Reading a nanobody's grip on a YgiT-type zinc finger protein, one change at a time

The target is a YgiT-type zinc finger domain-containing protein from Paenibacillaceae.

Target sequence: MTITCTCGSVMRLSLRTLIYSSKVEINNVPIYTCESCHRSEVFSAVKGDLTSLIEHIADSQDEPSKIRFDECNELAFLLMKASDQELLHESLMNIIEERINELLDMLLLAKSLNDPAWVEELRGRLRQISDHYVISGTLGRDH

Starting nanobody (the binder): EVQLVESGGGVVQPGGSLRLSCVASRITLGPYAMAWYRQTPGNQRDWLATISPSGKTLYADSVKGRFTVSRDNAKNTVYLQMNSLRPEDTALYYCRDLQTGYWGQGTLVTVSS

Structure prediction before any mutation:
Amino acid sequence: MTITCTCGSVMRLSLRTLIYSSKVEINNVPIYTCESCHRSEVFSAVKGDLTSLIEHIADSQDEPSKIRFDECNELAFLLMKASDQELLHESLMNIIEERINELLDMLLLAKSLNDPAWVEELRGRLRQISDHYVISGTLGRDH
Amino acid sequence: EVQLVESGGGVVQPGGSLRLSCVASRITLGPYAMAWYRQTPGNQRDWLATISPSGKTLYADSVKGRFTVSRDNAKNTVYLQMNSLRPEDTALYYCRDLQTGYWGQGTLVTVSS
Repeated sequence: MTITCTCGSVMRLSLRTLIYSSKVEINNVPIYTCESCHRSEVFSAVKGDLTSLIEHIADSQDEPSKIRFDECNELAFLLMKASDQELLHESLMNIIEERINELLDMLLLAKSLNDPAWVEELRGRLRQISDHYVISGTLGRDH
Repeated sequence: EVQLVESGGGVVQPGGSLRLSCVASRITLGPYAMAWYRQTPGNQRDWLATISPSGKTLYADSVKGRFTVSRDNAKNTVYLQMNSLRPEDTALYYCRDLQTGYWGQGTLVTVSS
């Protein structure tokens, strides 16, 4: 996964740790870094969730010292799983399909337990996956 | 980095009780569904109970009426109260965060006469 830097060189996507207010580590943030000039930028598709997380930390008095961004954003979760599963030689599309199936299985469970708040959370996570892959044209399935 | 830590296992007589705890290290943007499993050597992990974010519960038939799952969201902790324990309940007990798929390391329960 690459894009072009303003300097003309390749930027590569990786998971990085951000330090907020010199105290809070935010792990597994998708960040593009330029191979030449070392400029970095947050993956645009996750900026909204990252901003919301930072605002939550700024408003909270009992913030943890370490926070995993992959727990609140499905694109970060998928990138983390892809990194972990490269030793198992799984394709990115298989990782995405497995996650969608896991979320759908949990959605069926949430409906059977009559838990509407959990239903809405799971629908939101599914939308994070479909909106970004359908819009970019990177999904192997047009559903 | 360990996200889930189970505790409370031990040796107990048949008919006895134990309470297991599972502490999750995470930002509390909202509770997640959590589940308990157990595993004996050479076997797959068996699902026991699930607790939804709002506290709704589901149990496997083998433990229904004997085991109770509960949660304390302020402490990011899930509990498994095990009553009327039998020798066949001897296993490693795991909690699992169903949202991320992560497992704890397990806590051993031995039920022996």

Every structure and every outcome below is computed by a model, not measured at the bench, so whether any of these designs really binds is unknown. Residues are numbered sequentially along each chain.

Step 1 puts leucine in place of Gln99, in the binder's third binding loop (CDR3). Gln99 makes a backbone hydrogen bond to the target's Arg99 and packs against the target's Arg125. Say whether this change is predicted to hurt or help binding to the target.

Prediction: It helps, by a large margin. Leu99 keeps both contacts, so they don't explain the gain. One inference is that a nonpolar side chain is less costly to bury here than glutamine's polar one. The working design now carries Leu99.

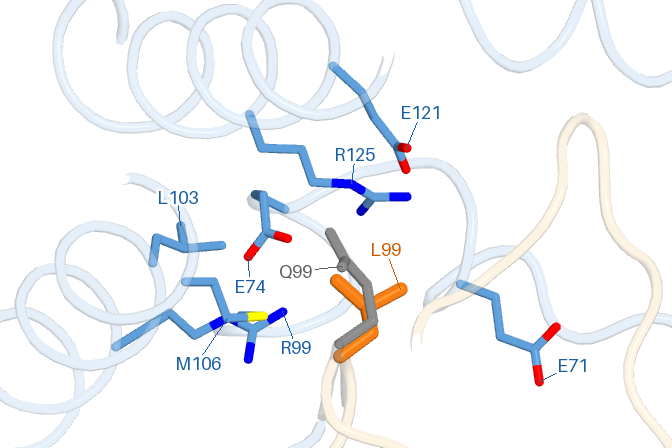
Leucine (orange) in place of the binder's Gln99 (gray), with target residues Glu71, Glu74, Arg99, Leu103, Met106, Glu121 and Arg125 in blue. In every panel, a dashed line is a polar contact in that particular model; the text follows the consensus of the predictions, so the two can differ.

Step 2 puts asparagine in place of Arg26, in the first binding loop (CDR1). In the working design Arg26 only grazes the target's Glu71. Comment on whether this change is predicted to favour or disfavour binding.

Prediction: It disfavours binding. Asn26 also does no more than graze Glu71. The likely loss is charge: arginine's positive charge suits an acidic neighbour even at a loose distance, and asparagine has none. The working design keeps Arg26.

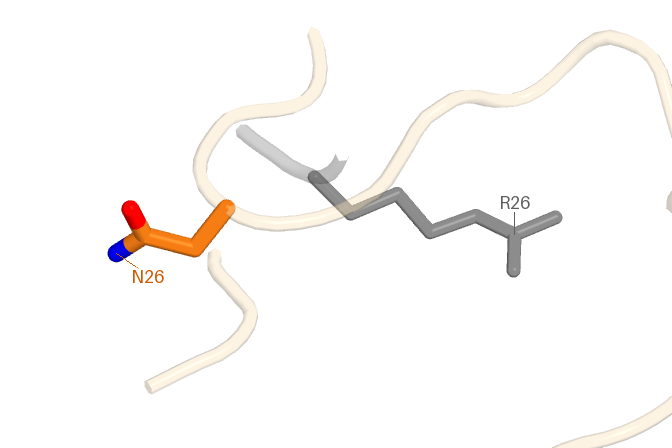
Asparagine in place of the binder's Arg26, with the old binder laid onto the new pose; no target residue is close enough to be drawn.

Step 3 puts lysine in place of Thr50, in the second binding loop (CDR2), where the threonine lightly touches the target's Leu109. Is the lysine variant predicted to be worse at binding the target than the working design?

Prediction: No, it is equivalent. Lys50 now packs against Leu109, and the binder's Tyr102 gains packing on the target's Arg68. Perhaps the cost of partly burying a charge offsets the added contact. Thr50 stays.

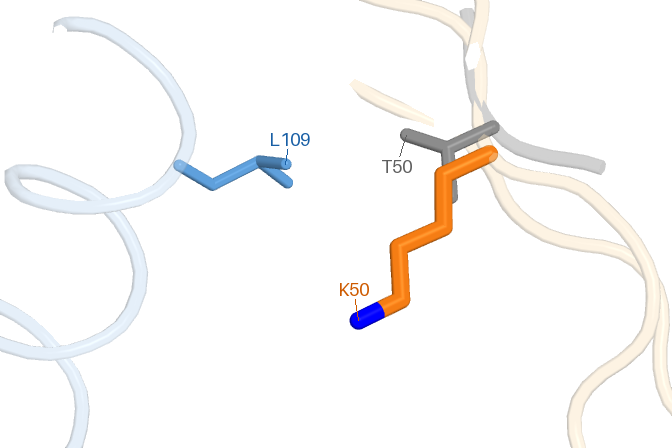
Lysine in place of the binder's Thr50, beside the target's Leu109.

Step 4 returns to CDR3 and puts arginine in place of Leu99, which has the backbone hydrogen bond to the target's Arg99 and packs on Arg125. Say whether this change is predicted to hurt or help.

Prediction: It hurts, severely. The model no longer settles on a trustworthy placement, so no new contacts can be read. A likely reason is repulsion, since the change brings a positive charge towards two target arginines. Leu99 stays.

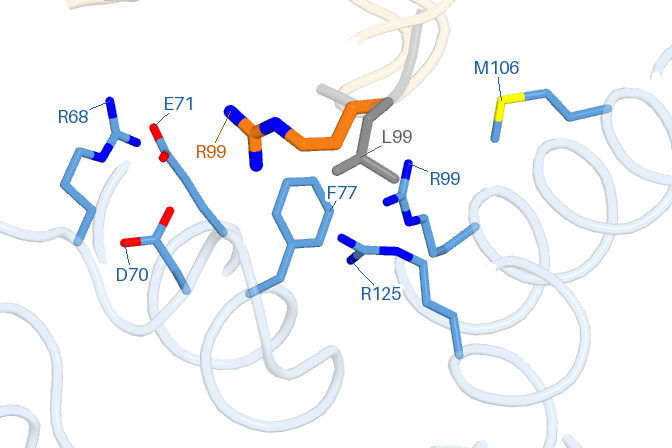
Arginine in place of the binder's Leu99, with target residues Arg68, Asp70, Glu71, Phe77, Arg99, Met106 and Arg125.

Step 5 puts phenylalanine in place of Pro53, a CDR2 residue that packs on the target's Trp118. Does this change favour or disfavour predicted binding?

Prediction: It disfavours binding, strongly. The predicted complex loses its definition, and the contacts with it. Two aromatic rings might be expected to stack, but the bulkier phenylalanine probably doesn't fit the space that proline fills. Pro53 stays.

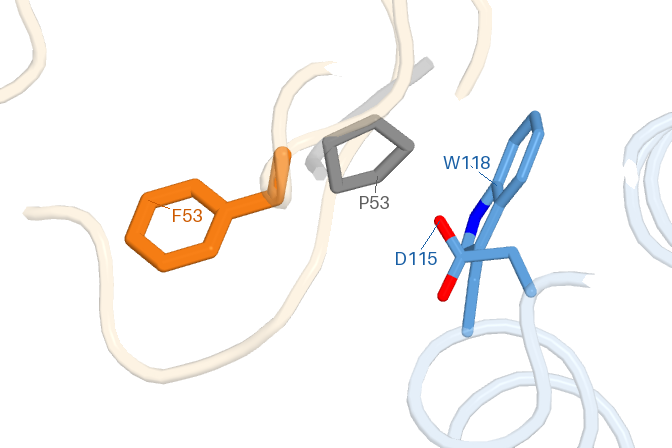
Phenylalanine in place of the binder's Pro53, with target residues Asp115 and Trp118.

Step 6 makes four changes together: arginine in place of Gly30, asparagine in place of Lys56, glycine in place of Leu99 and leucine in place of Thr100. Gly30 (CDR1) has no steady target contact. Lys56 (CDR2) packs on the target's Leu113 and Asn114, and its side chain hydrogen-bonds to the backbone of Asn114. Leu99 has its contacts with Arg99 and Arg125, and Thr100 (CDR3) lightly touches Phe77. Is this variant predicted to be worse than the working design?

Prediction: Yes, it is much worse. The modelled pose is too uncertain to show contacts. Losing the long, charged Lys56 or the nonpolar Leu99 could each matter, but this step can't separate them. None of the four is kept.

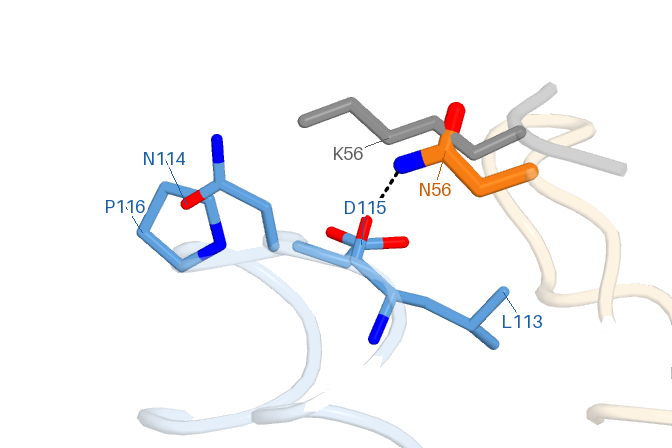
Asparagine in place of the binder's Lys56, with target residues Leu113, Asn114, Asp115 and Pro116.

Step 7 puts glycine in place of Ser54, a CDR2 residue hydrogen-bonded to the target's Asp115. Say whether this change is predicted to hurt or help.

Prediction: Neither. Gly54 merely brushes Asp115, and Lys56 stops packing on Asn114, yet the outcome is about the same. By inference, the serine's hydrogen bond adds little here. Ser54 stays.

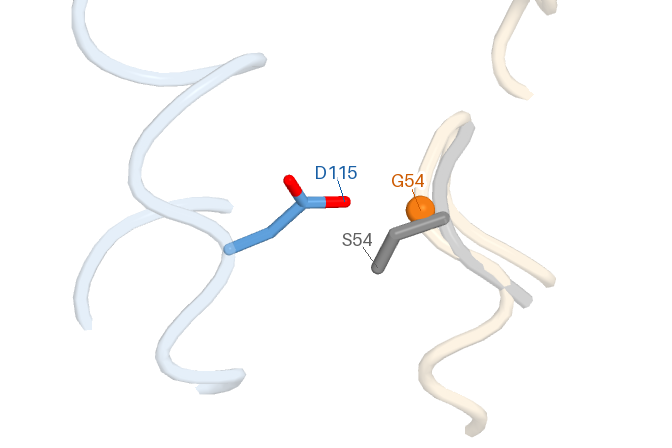
Glycine in place of the binder's Ser54, beside the target's Asp115.

Step 8 puts threonine in place of Ser52, also in CDR2. Ser52 hydrogen-bonds to the target's Asp115 and packs on Trp118. Comment on whether this change is predicted to favour or disfavour binding.

Prediction: It disfavours binding, by a large margin. The model loses confidence in how the partners meet. Threonine keeps the hydroxyl and adds only a methyl group, so the likely problem is size in a tight spot. Ser52 stays.

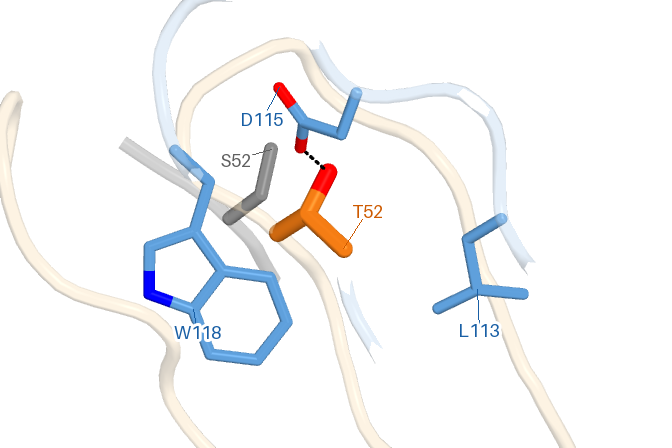
Threonine in place of the binder's Ser52, with target residues Leu113, Asp115 and Trp118.

Step 9 puts glycine in place of Leu99 as a single change, removing the side chain that packs on the target's Arg125. Is this variant predicted to be worse than the working design?

Prediction: Yes, it is much worse. No dependable pose emerges. Glycine still has a backbone that could hydrogen-bond, so the leucine side chain itself seems to matter. This loss alone could account for step 6, though the other three changes there remain unjudged. Leu99 stays.

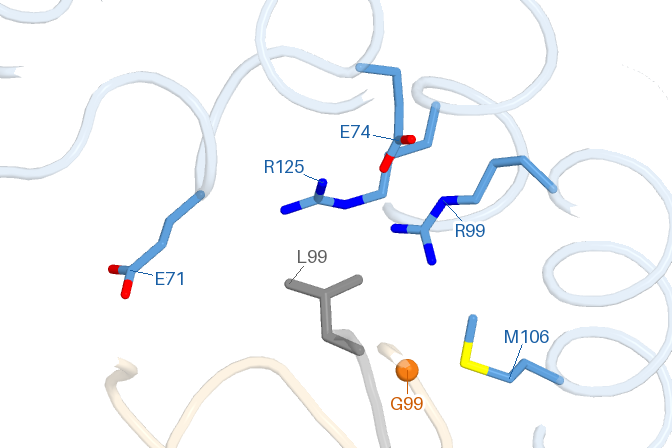
Glycine in place of the binder's Leu99, with target residues Glu71, Glu74, Arg99, Met106 and Arg125.

Step 10 combines valine in place of Ile27, tyrosine in place of Ser54, lysine in place of Leu58 and asparagine in place of Leu99. Ile27 (CDR1) packs on the target's Pro64 and Ile67, Ser54 hydrogen-bonds to Asp115, Leu58 (CDR2) lightly touches Leu109 and Leu113, and Leu99 has its usual contacts. Say whether the set is predicted to hurt or help.

Prediction: It hurts, severely. Tyr54 gains packing on Asp115, Ala117 and Trp118 and a hydrogen bond to Glu121, and Lys58 packs on Leu113. Against that, Val27 touches its neighbours only lightly, Lys56 loses its contacts with Asn114, and Asn99 hydrogen-bonds to Arg99 but no longer packs on Arg125. Polar asparagine may be a poor substitute for leucine, but the changes came together. None is kept.

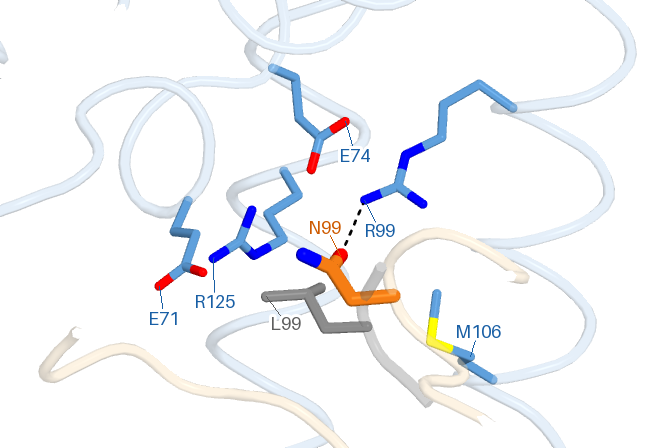
Asparagine in place of the binder's Leu99, with target residues Glu71, Glu74, Arg99, Met106 and Arg125.

Step 11 combines glutamine in place of Ile27, valine in place of Leu29, glycine in place of Leu99 and histidine in place of Tyr102. Leu29 (CDR1) packs on the target's His56 and Cys72, and Tyr102 (CDR3) lightly touches Met80. Ile27 and Leu99 are as before. Is the set predicted to favour or disfavour binding?

Prediction: It disfavours binding, strongly. Gln27 makes only light contacts, and Val29 and His102 have no steady ones. Gly99 keeps the backbone hydrogen bond to Arg99 but loses the packing on Arg125. Glycine at 99 was damaging alone, so the other three can't be judged. The working design is unchanged.

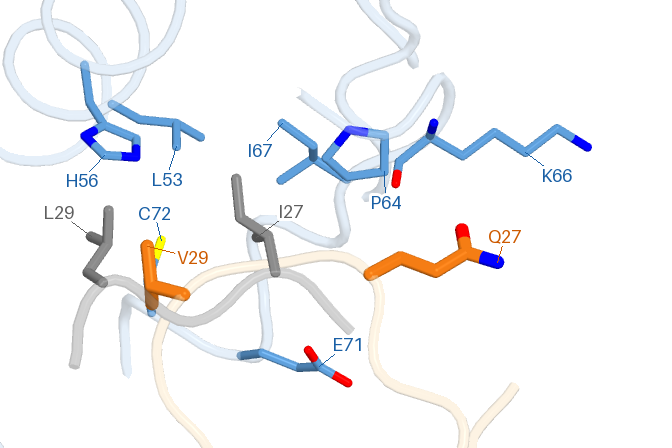
Glutamine in place of Ile27 and valine in place of Leu29 on the binder, with target residues Leu53, His56, Pro64, Lys66, Ile67, Glu71 and Cys72.

Step 12 combines lysine in place of Ile27, phenylalanine in place of Thr50, glycine in place of Leu58 and glutamate in place of Thr100. The old residues touch, in turn, Pro64 and Ile67, Leu109, Leu109 and Leu113, and Phe77 of the target; only Ile27 packs firmly. Is this variant predicted to be worse than the working design?

Prediction: Yes, it is much worse. The complex can't be placed reliably. Two changes put a charge where the old residue met nonpolar target side chains, a plausible cost, but no single change can be blamed. None is kept.

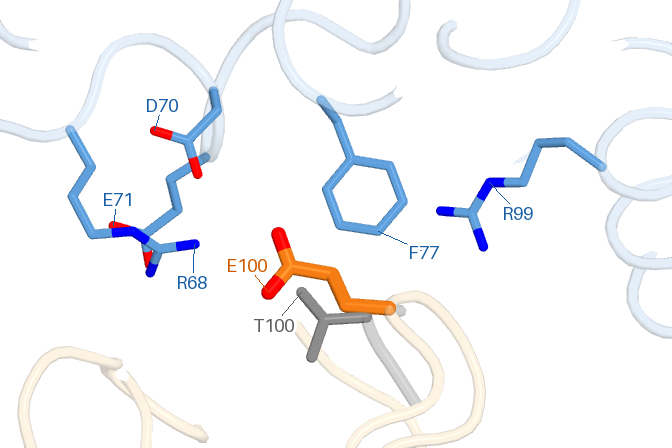
Glutamate in place of the binder's Thr100, with target residues Arg68, Asp70, Glu71, Phe77 and Arg99.

Step 13 combines valine in place of Ala33, isoleucine in place of Pro53, arginine in place of Ser54 and valine in place of Thr100. Ala33 (CDR1) and Pro53 both pack on the target's Trp118, Ser54 hydrogen-bonds to Asp115, and Thr100 lightly touches Phe77. Say whether the set is predicted to hurt or help.

Prediction: It hurts, severely. Again the pose is too doubtful to read. Larger side chains at 33 and 53 may crowd Trp118, though the set doesn't isolate either. All four old residues stay.

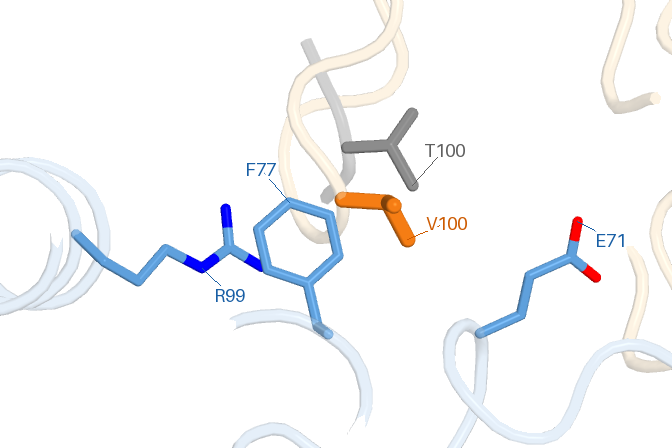
Valine in place of the binder's Thr100, with target residues Glu71, Phe77 and Arg99.

Step 14 combines valine in place of Leu29, threonine in place of Ser54, phenylalanine in place of Leu98 and alanine in place of Leu99. Leu98 (CDR3) lightly touches the target's Met106 and Leu109; the other three have the contacts already described. Does the set favour or disfavour predicted binding?

Prediction: It disfavours binding, by a large margin. The model offers no reliable arrangement. Alanine is nonpolar but much smaller than leucine, so lost bulk at 99 may contribute; the set leaves that open. Nothing is carried forward.

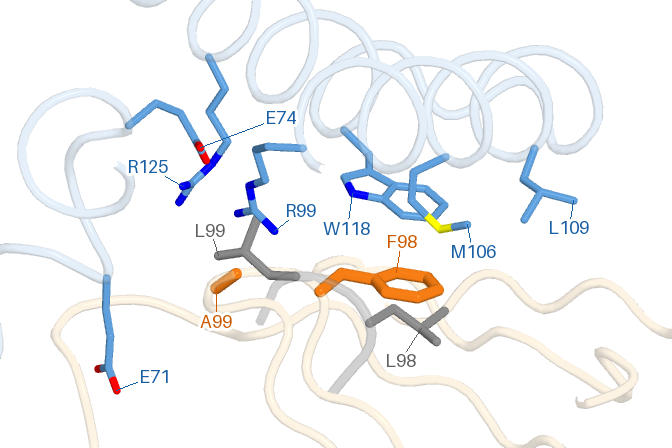
Alanine in place of Leu99 and phenylalanine in place of Leu98 on the binder, with target residues Glu71, Glu74, Arg99, Met106, Leu109, Trp118 and Arg125.

Step 15 combines asparagine in place of Ile27, asparagine in place of Ser54, valine in place of Leu98 and methionine in place of Thr100. The old residues pack on Pro64 and Ile67, hydrogen-bond to Asp115, lightly touch Met106 and Leu109, and lightly touch Phe77, respectively. Is this variant predicted to be worse than the working design?

Prediction: No, it is better. Met100 packs on Glu71 and Phe77, Val98 packs on Met106, and Leu99 gains packing on Met106. Asn54 keeps the hydrogen bond and also packs on Asp115. Asn27 keeps Pro64 but loses Ile67, and Lys56 loses its packing on Asn114. Extra nonpolar contact in CDR3 is a likely source of the gain, but credit can't be divided. All four changes join the working design.

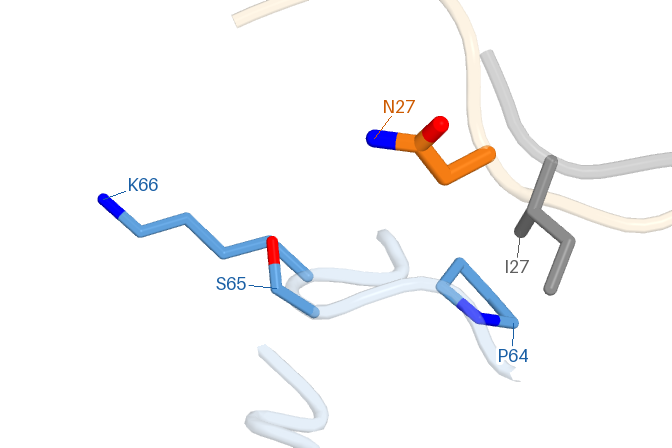
Asparagine in place of the binder's Ile27, with the old binder laid onto the new pose and target residues Pro64, Ser65 and Lys66.

Step 16 combines methionine in place of Arg26, tyrosine in place of Ser52, aspartate in place of Leu99 and asparagine in place of Tyr102. Arg26 grazes Glu71, Ser52 hydrogen-bonds to Asp115 and packs on it and Trp118, Leu99 holds Arg99 and packs on Met106 and Arg125, and Tyr102 now hydrogen-bonds to Arg68. Say whether the set is predicted to hurt or help.

Prediction: It hurts, severely. No contacts can be trusted in the new model. Aspartate might be expected to suit the nearby target arginines, but any such attraction doesn't rescue the set. Bulky tyrosine at 52 is another suspect. None is kept.

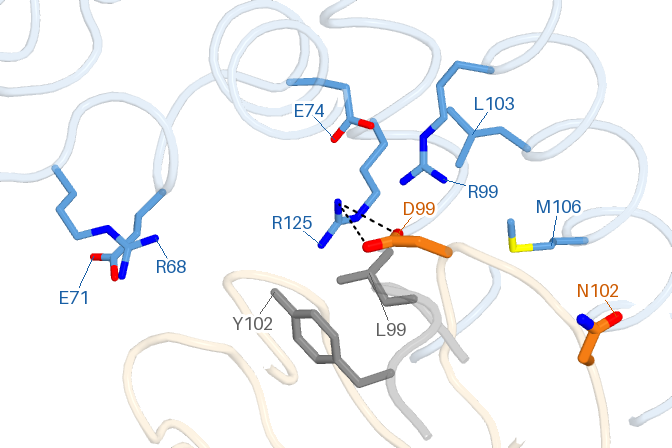
Aspartate in place of Leu99 and asparagine in place of Tyr102 on the binder, with target residues Arg68, Glu71, Glu74, Arg99, Leu103, Met106 and Arg125.

Step 17 puts histidine in place of Tyr32, a CDR1 residue that packs on the target's Glu71. Comment on whether this change is predicted to favour or disfavour binding.

Prediction: It favours binding. His32 still packs on Glu71, while Asn27 loses its packing on Pro64, so the contacts don't explain the gain. Histidine can carry a positive charge, which might suit Glu71. The working design takes on His32.

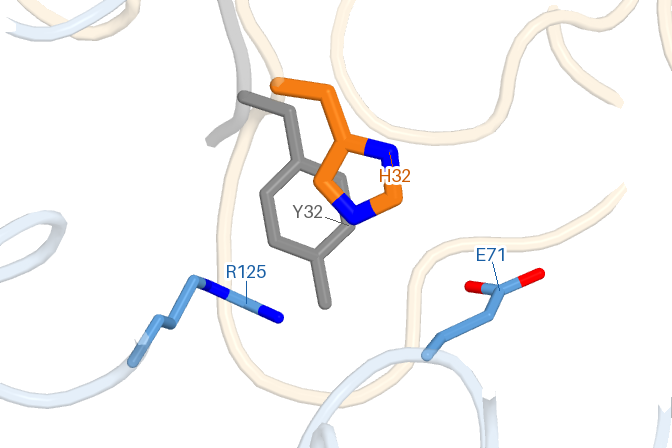
Histidine in place of the binder's Tyr32, with target residues Glu71 and Arg125.

Step 18 puts aspartate in place of Tyr102, which hydrogen-bonds to the target's Arg68. Is this variant predicted to be worse than the working design?

Prediction: No, it is equivalent. Asp102 barely reaches Arg68. The binder's Arg26 now packs on Arg68, bringing like charges close, and Leu29 gains a backbone hydrogen bond to Glu71. These gains and losses may cancel. Tyr102 stays.

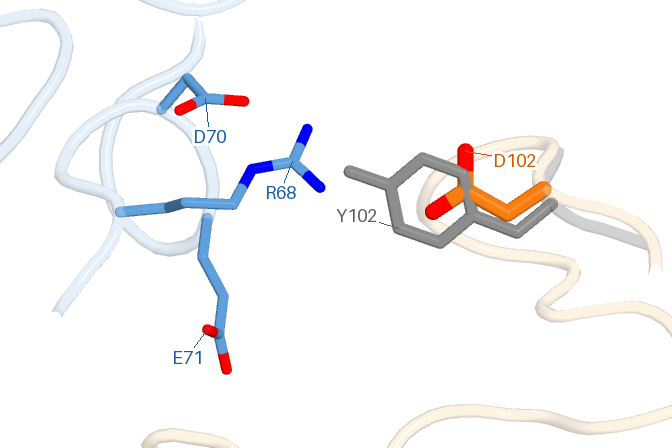
Aspartate in place of the binder's Tyr102, with target residues Arg68, Asp70 and Glu71.

The best design overall is the one from step 17, predicted to be far better than the start. It carries Asn27, His32, Asn54, Val98, Leu99 and Met100.

Final design: EVQLVESGGGVVQPGGSLRLSCVASRNTLGPHAMAWYRQTPGNQRDWLATISPNGKTLYADSVKGRFTVSRDNAKNTVYLQMNSLRPEDTALYYCRDVLMGYWGQGTLVTVSS

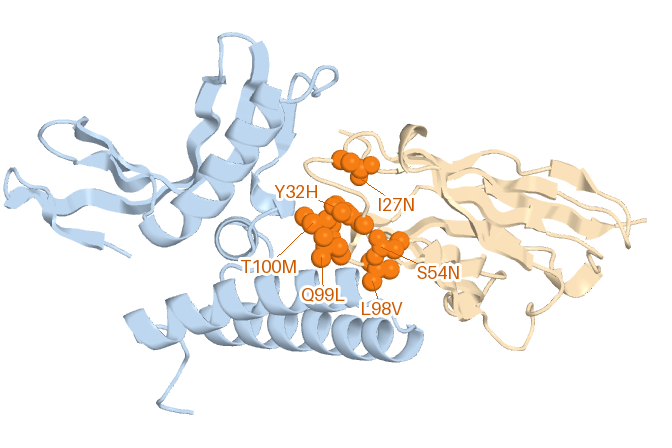
The whole final complex, with the target in pale blue, the binder in pale orange and the side chains that differ from the start as orange spheres.

What does this target want from a binder? The predictions favor leucine at 99 most clearly: glutamine, arginine and glycine each compare badly as single changes, and asparagine, alanine and aspartate appear only in sets that fail. The position seems to need a nonpolar side chain with some bulk, beside Arg125 and Met106.

Around the target's Trp118, they favor small or compact residues. Keep Ser52, where even threonine is costly, and Pro53, where phenylalanine is. Ala33 probably belongs with them, though its only replacement, valine, came in a mixed set. Lys56 reaches Leu113, Asp115 and the backbone of Asn114 in the final model, and its one replacement was also never isolated.

Near the acidic Glu71, the predictions favor arginine over asparagine at 26 and histidine over tyrosine at 32. Leu29 packs on Leu53, His56 and Cys72, and valine there appears only in failing sets. Met100 and Val98 add nonpolar contact with Phe77 and Met106, but arrived in a group, so their individual worth is unproven.

Positions 50, 54 and 102 look more forgiving: lysine, glycine and aspartate, respectively, change little there. Avoid extra bulk at 52 and 53, and avoid charge or a missing side chain at 99.